Client: The site on this TPR-like protein from Mucorales is a largely helical surface where leucines and aromatic rings lie among charged side chains. How can a binder cover the oily parts while satisfying the polar groups beside them?

The target is: MDPEAAYKKGVECREAGNEAFKKGDYPAALSNYYHALLHLRTVGGHHPPNDLKERSNDQLVRIYNNMAAVLAKQEKWNRVLDNATKAREIDENNLKSKFRQGQAHGRMGNVDKAKELLNEVLAKDPKDAAVKQELALIQQKDKKGQEQVKNAYWGMFDREKK

The starting 67-residue minibinder is: SPLTPAQRRLIRELRSILDDLVADRQSMLRDAKAAGKGSGAAQAHSRRLIRRTIALYREFVRELRRW

A model of the two together, with the target as the first chain:
Amino acid sequence: MDPEAAYKKGVECREAGNEAFKKGDYPAALSNYYHALLHLRTVGGHHPPNDLKERSNDQLVRIYNNMAAVLAKQEKWNRVLDNATKAREIDENNLKSKFRQGQAHGRMGNVDKAKELLNEVLAKDPKDAAVKQELALIQQKDKKGQEQVKNAYWGMFDREKK
Amino acid sequence: SPLTPAQRRLIRELRSILDDLVADRQSMLRDAKAAGKGSGAAQAHSRRLIRRTIALYREFVRELRRW
């Protein structure tokens, strides 16, 4: 296996996946991204020069983030989380990946974890509208949940006072 | 000759990628069938893609055994 050839093949597949994603052909996008992952993972296994290893890791992070974006369009939140987590295993501080983890957790009902991750992203990029929108959605759901508990609790107090 | 732990980890990673692709293609076909859009052409295309991905996986495993 030639690591430079594997790298080039991986990039070609990622670009084909991006074109399919722009057209809204999500099955084709994901298929091309999976082929890109196969090629790029073999680069890592060949003990490549540091420059090629770093370039390959950058591509892997981009691919996992784009797969997460496609899966988010399909509302497959557990798969969004899986791919965003794989991206962070390579680049722990990646803000796009951290946003996707927070989004997925929030959509799956893991409110505390979602707030933690999204607030970390917002701290680094205070103008990110997508992060603010996700936080607002979570806070709206959390506020409704707190109102329901509060109303049930006060109803219990009213019965007790009588 | 036995594979090293590093070679085994890489093969497991490659297999996981293959398994994920297969699962996504099967999920897509189930969704299309449920929506009334399933077709023999789409099934044949998915089978060709899966077969091609398996062939690529097998090629990489053969090369890894030579490391």

Consultant: It meets that surface with two helices, and each edited candidate is compared with the best design so far. All the structures and binding effects here come from computation, not measurement.

Client: How would you characterise the binding outcome of E63G?

Consultant: Predicted binding is unchanged. Glu63, on the binder's second helix, only grazes the target's Met1, and glycine makes no lasting contact, so there seems little to lose. The starting design stays.

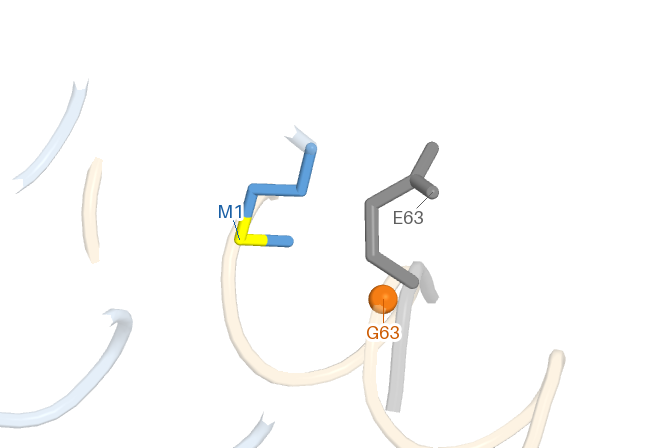
E63G beside target Met1, with the old side chain in gray, the new in orange and target residues in blue. Dashes in these pictures mark polar contacts in a single prediction; some don't hold up in repeat predictions, and the text doesn't count them.

Client: I only have budget for edits that improve binding. Does F60R qualify?

Consultant: It doesn't; predicted binding goes down. Phe60, on the second helix, rests against the target's Met1, Leu38, His39 and Thr42. With arginine, no reliable bound arrangement emerges, probably because a charged group is a poor substitute for a ring covering nonpolar surface.

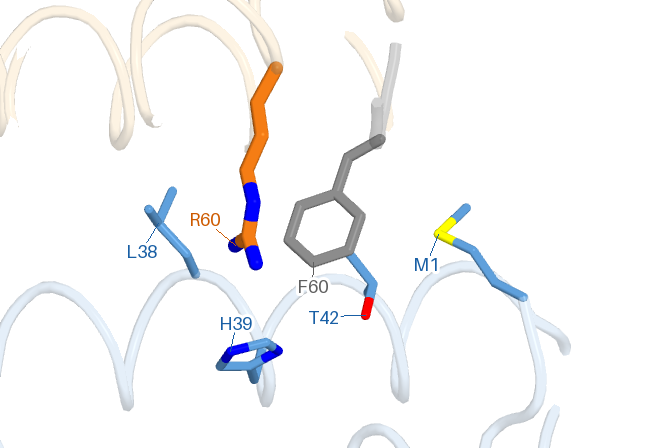
F60R laid onto the earlier design's pose, with target Met1, Leu38, His39 and Thr42.

Client: Is L56Q likely to make the binder stickier?

Consultant: No, it is predicted to be less sticky. The binder's Leu56, a turn from Phe60, also lies against target Leu38 and His39. The glutamine candidate cannot be placed with confidence, so its contacts are unknown, but this patch plausibly offers an amide too little in return for shedding water.

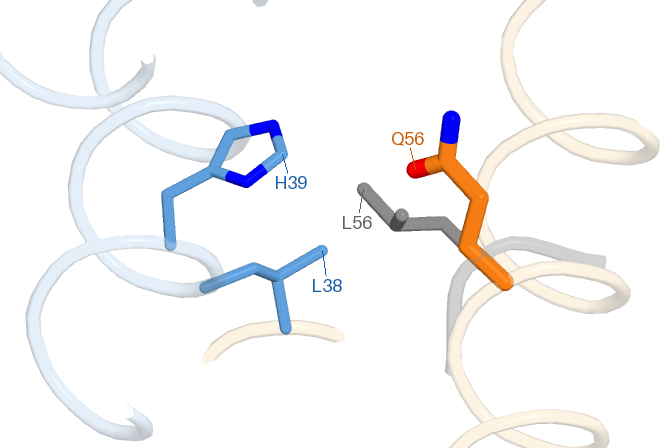
L56Q laid onto the earlier design's pose, with target Leu38 and His39.

Client: What is the binding outcome of L21A?

Consultant: Greatly improved binding is predicted, making this the best design so far. Leucine and alanine both touch target Tyr34 from the first helix. Elsewhere, binder Ile17 gains contact with target Arg41 and binder Met28 with target Tyr26, although binder Asp20 nears the like charge of target Asp82. A smaller side chain may let the helix settle better, but the contacts alone don't explain so large a gain.

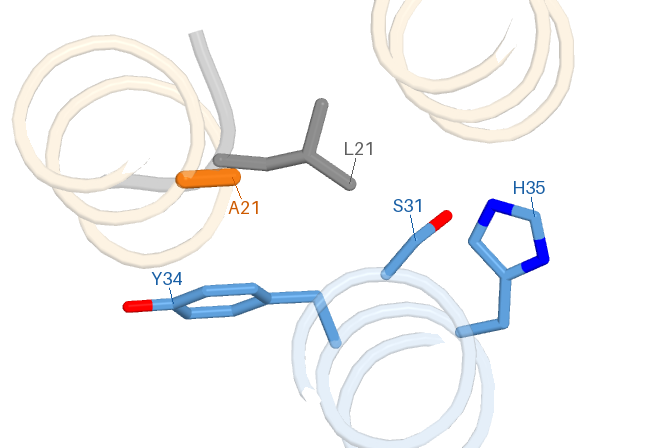
L21A with target Ser31, Tyr34 and His35.

Client: Does R25L with S46I earn a place in my budget?

Consultant: It does; predicted binding goes up. Neither Arg25 on the first helix nor Ser46 on the second holds a contact, whereas Leu25 and Ile46 both reach target Pro27. Binder His45 also gains a hydrogen bond to target Asp25. Covering proline's nonpolar ring probably helps, though neither edit can be credited alone. Both carry forward with L21A.

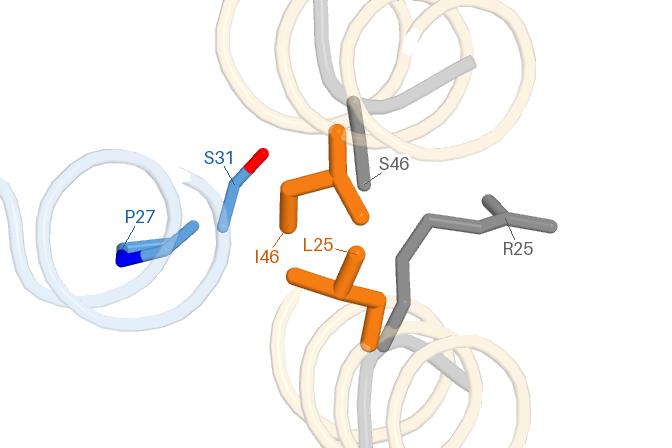
R25L and S46I with target Pro27 and Ser31.

Client: Would L49Q with W67Y make it stickier?

Consultant: No, binding is expected to stay level. On the second helix, Gln49 keeps leucine's contacts with target Pro27, Ala28 and Ser31 and adds a hydrogen bond to that serine. At the binder's tail, Tyr67 loses tryptophan's contacts with target Met1 and His46. The effects may be small or may cancel, and neither edit is kept.

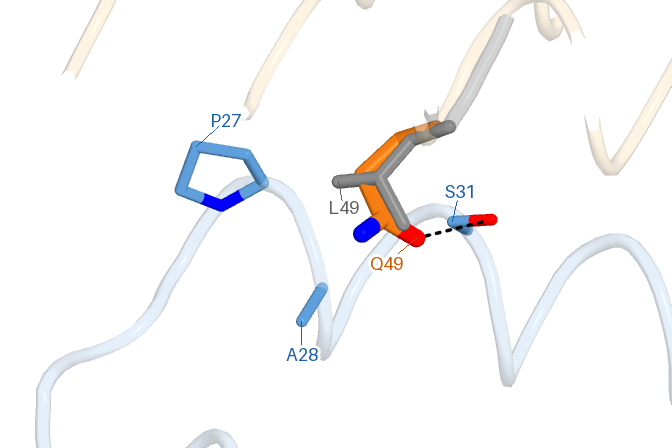
L49Q with target Pro27, Ala28 and Ser31.

Client: Characterise the outcome of I17V.

Consultant: Essentially unchanged predicted binding. Ile17, on the first helix, meets target Leu37, Leu38 and Arg41. The shorter valine gives up the arginine but keeps both leucines, which suggests that their hydrophobic contact is enough here. Isoleucine stays.

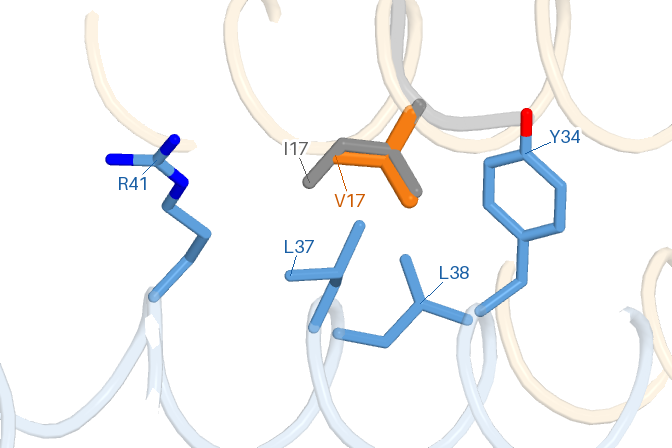
I17V with target Tyr34, Leu37, Leu38 and Arg41.

Client: Is M28N with E63V worth paying for?

Consultant: It isn't; computed binding is flat. Met28, on the first helix, spans target Tyr26, Pro27, Leu30 and Gln74. Asparagine keeps Pro27 and hydrogen-bonds to Gln74, while binder Val63 settles against target Met1, which glutamate only skims. The new contacts may offset the lost packing.

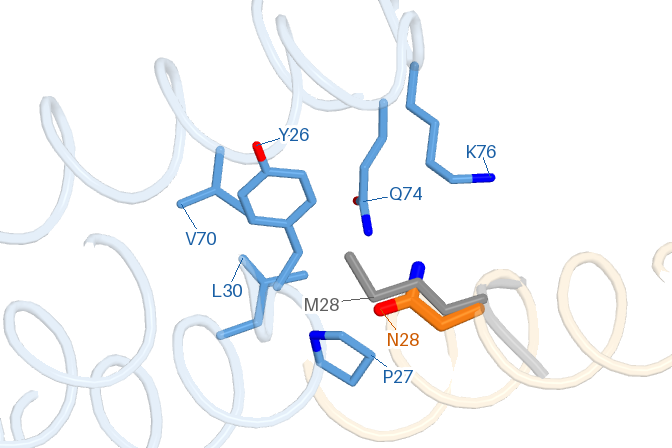
M28N with target Tyr26, Pro27, Leu30 and Gln74.

Client: Is W67R likely to tighten the binder's grip?

Consultant: No, the predicted grip is about the same. The binder's terminal Trp67 leans on target Met1 and His46, which arginine hardly reaches. Chain ends are often mobile, so that packing may be worth little.

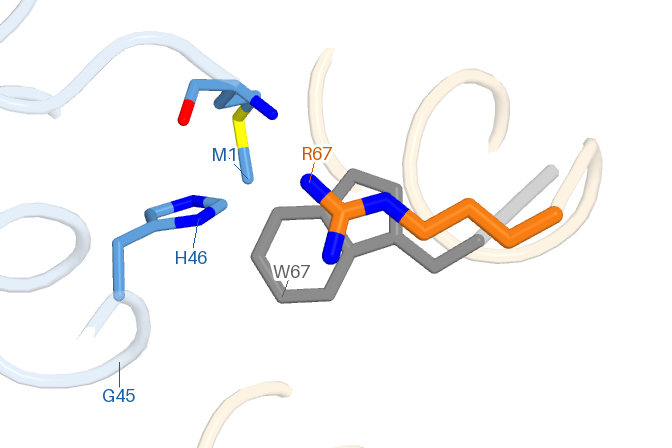
W67R with target Met1, Gly45 and His46.

Client: How does a candidate with L49Q and T53Q fare?

Consultant: Modelled binding is unchanged. Binder Gln49 again keeps leucine's contacts and hydrogen-bonds to target Ser31. A turn along, Gln53 trades threonine's packing and hydrogen bond with target His35 for bonds to Ser31, including its backbone. One polar arrangement seems to replace another, so neither edit is adopted.

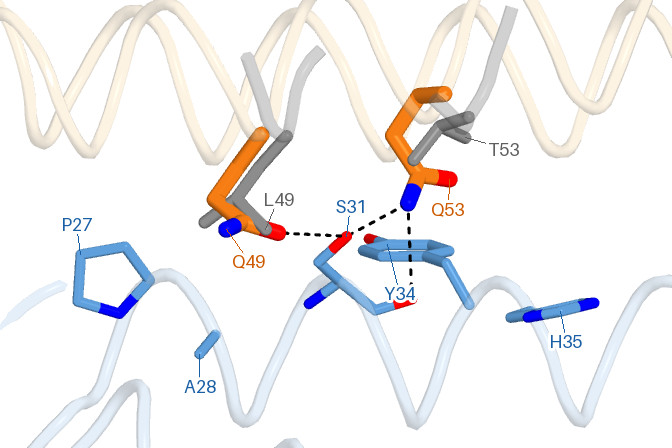
L49Q and T53Q with target Pro27, Ala28, Ser31 and His35.

Client: Does T53Y qualify for my budget?

Consultant: It doesn't; predicted binding is flat. Tyrosine leaves threonine's partner, target His35, to lie against target Tyr34 and Leu38 and hydrogen-bond to the Tyr34 backbone. Meanwhile, binder Ile17 and Leu56 lose touch with Leu38, so the ring may simply take over surface they already cover.

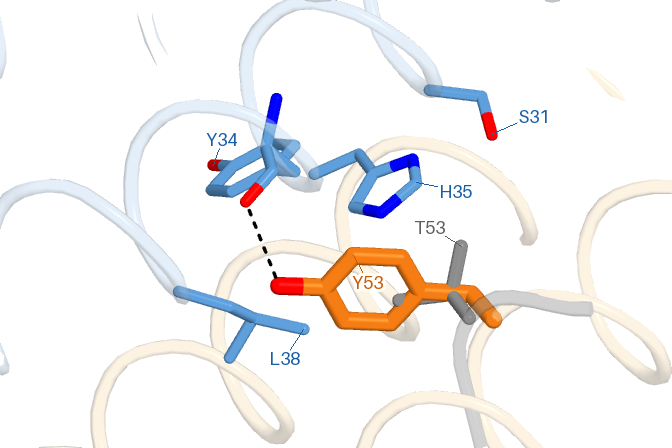
T53Y with target Ser31, Tyr34, His35 and Leu38.

Client: Are D24I and L25F together likely to make it stickier?

Consultant: No, the prediction is less sticky. Asp24, on the first helix, hydrogen-bonds to target Tyr34 and forms a salt bridge with target Arg79. Isoleucine touches both but can make neither bond. Binder Phe25 extends leucine's Pro27 contact to target Leu30, Ser31 and Tyr34. Losing the polar bonds is a plausible cause, though the bulkier ring could contribute.

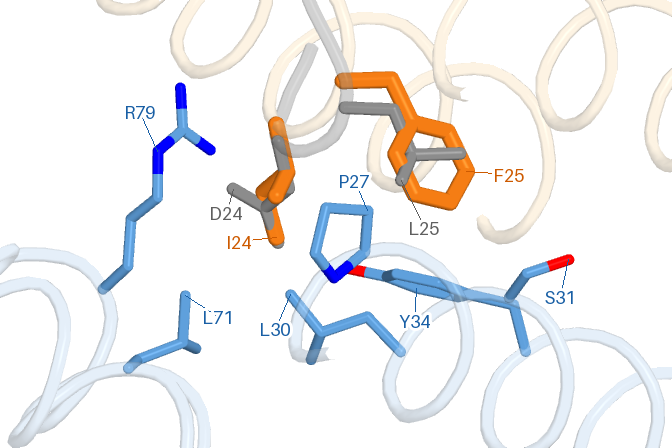
D24I and L25F with target Pro27, Leu30, Tyr34 and Arg79.

Client: How would you describe the outcome of S27D with F60L?

Consultant: No real change in predicted binding. On the first helix, Asp27 turns serine's hydrogen bond with target Lys76 into a salt bridge. Binder Leu60 keeps target Leu38 and Thr42 but loses Met1 and His39. A smaller hydrophobic residue may suffice there, unless the salt bridge is masking a cost. Neither edit carries forward.

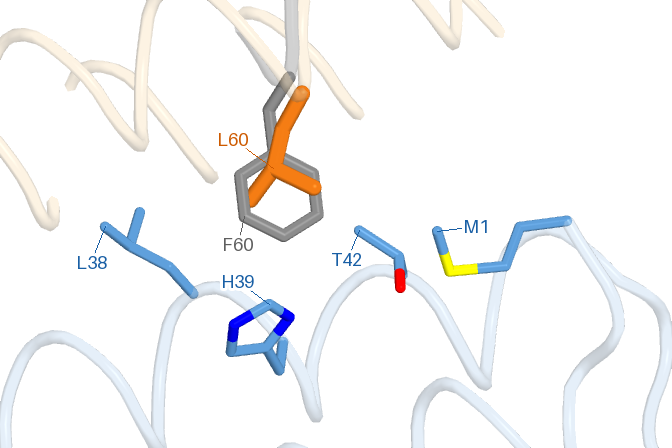
F60L with target Met1, Leu38, His39 and Thr42.

Client: Should I spend anything on L49A with L56F?

Consultant: No; computed binding drops. Binder Ala49 only brushes target Pro27 and Ser31, where leucine covers both and Ala28. Binder Phe56 adds target His39 to leucine's current partners, His35 and Leu38, but binder Thr53 loses His35 and binder Phe60 loses Leu38. Either a gap left by alanine or crowding by the ring could be responsible.

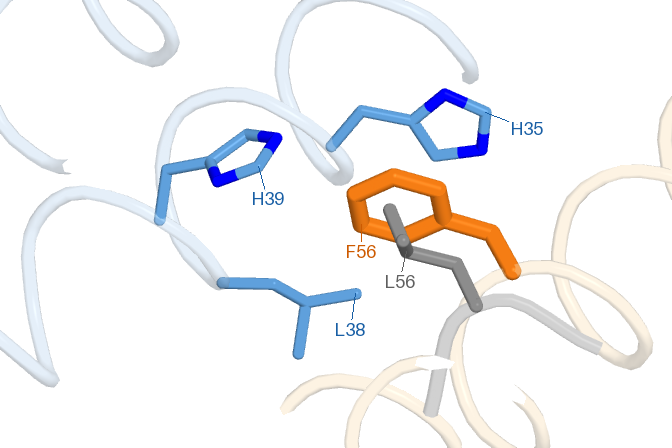
L56F with target His35, Leu38 and His39.

Client: Might D20G with F60Y be stickier?

Consultant: No, it is expected to bind about equally. On the first helix, Gly20 sheds aspartate's salt bridge with target Lys86 but also its likely repulsion from target Asp82, and a backbone hydrogen bond replaces its packing against target Tyr34. Binder Tyr60 keeps phenylalanine's contacts and hydrogen-bonds to target His39. Gains and losses may balance, and the best design so far stands.

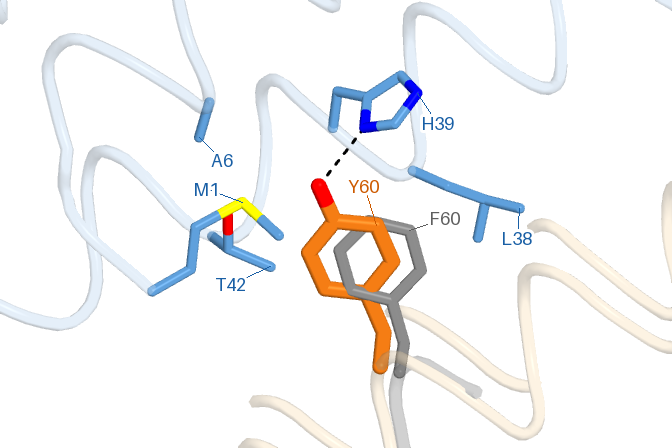
F60Y with target Met1, Leu38, His39 and Thr42.

Client: Characterise the outcome of D24M with T53N.

Consultant: Impaired binding is predicted. Binder Met24 lies among target Leu30, Leu71, Lys76 and Arg79, without aspartate's salt bridge to Arg79 or hydrogen bond to Tyr34. Binder Asn53 bonds to target Ser31 instead of His35. Both candidates that replace Asp24 fare worse, which points to its polar bonds, though neither isolates that edit.

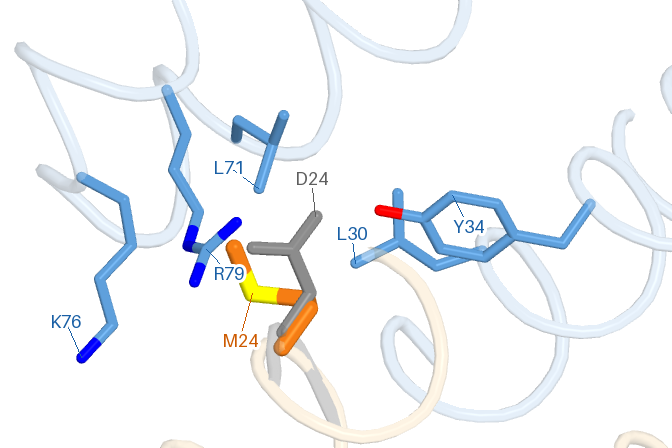
D24M with target Leu30, Tyr34, Leu71, Lys76 and Arg79.

Client: Which design comes out best overall?

Consultant: The one carrying L21A, R25L and S46I, which is predicted to bind far better than the start, with a confidently modelled interface.

Its sequence is: SPLTPAQRRLIRELRSILDDAVADLQSMLRDAKAAGKGSGAAQAHIRRLIRRTIALYREFVRELRRW

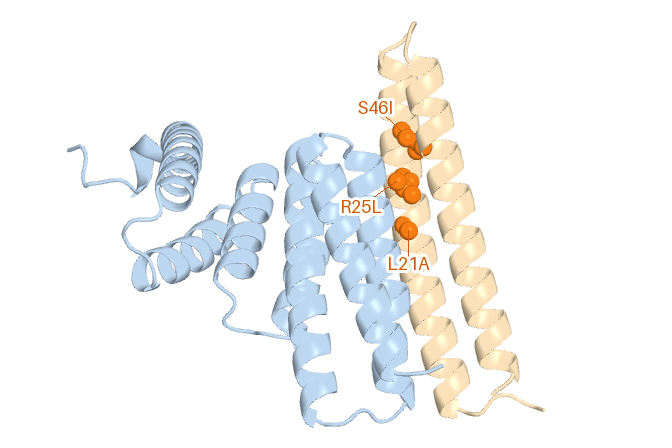
The whole final complex, with the target in pale blue, the binder in pale orange and side chains that differ from the start as orange spheres.

Client: So what does this target want from a binder?

Consultant: The predictions favor hydrophobic cover over two patches, with a small residue between them. Around target Leu38, that means binder Leu14, Ile17, Leu56 and Phe60. Valine is tolerated at binder position 17, as are leucine and tyrosine at 60 within paired edits. Around target Pro27, it means binder Leu25 and Ile46, supported by Met28 and Leu49. In between, alanine at binder position 21, facing target Tyr34, gives the largest predicted gain.

They also favor keeping binder Asp24 as the polar partner of target Tyr34 and Arg79. Binder Ser27 and Asp31 pair with target Lys76, and binder Thr53 with target His35, though position 53 accepts other hydrogen-bonding side chains. Binder positions 63 and 67 appear to matter little.

The predictions argue against arginine at binder position 60, glutamine at 56 and a return to leucine at 21. Less certainly, because the edits come in pairs, they disfavor nonpolar replacements for Asp24 and shrinking Leu49 while enlarging Leu56.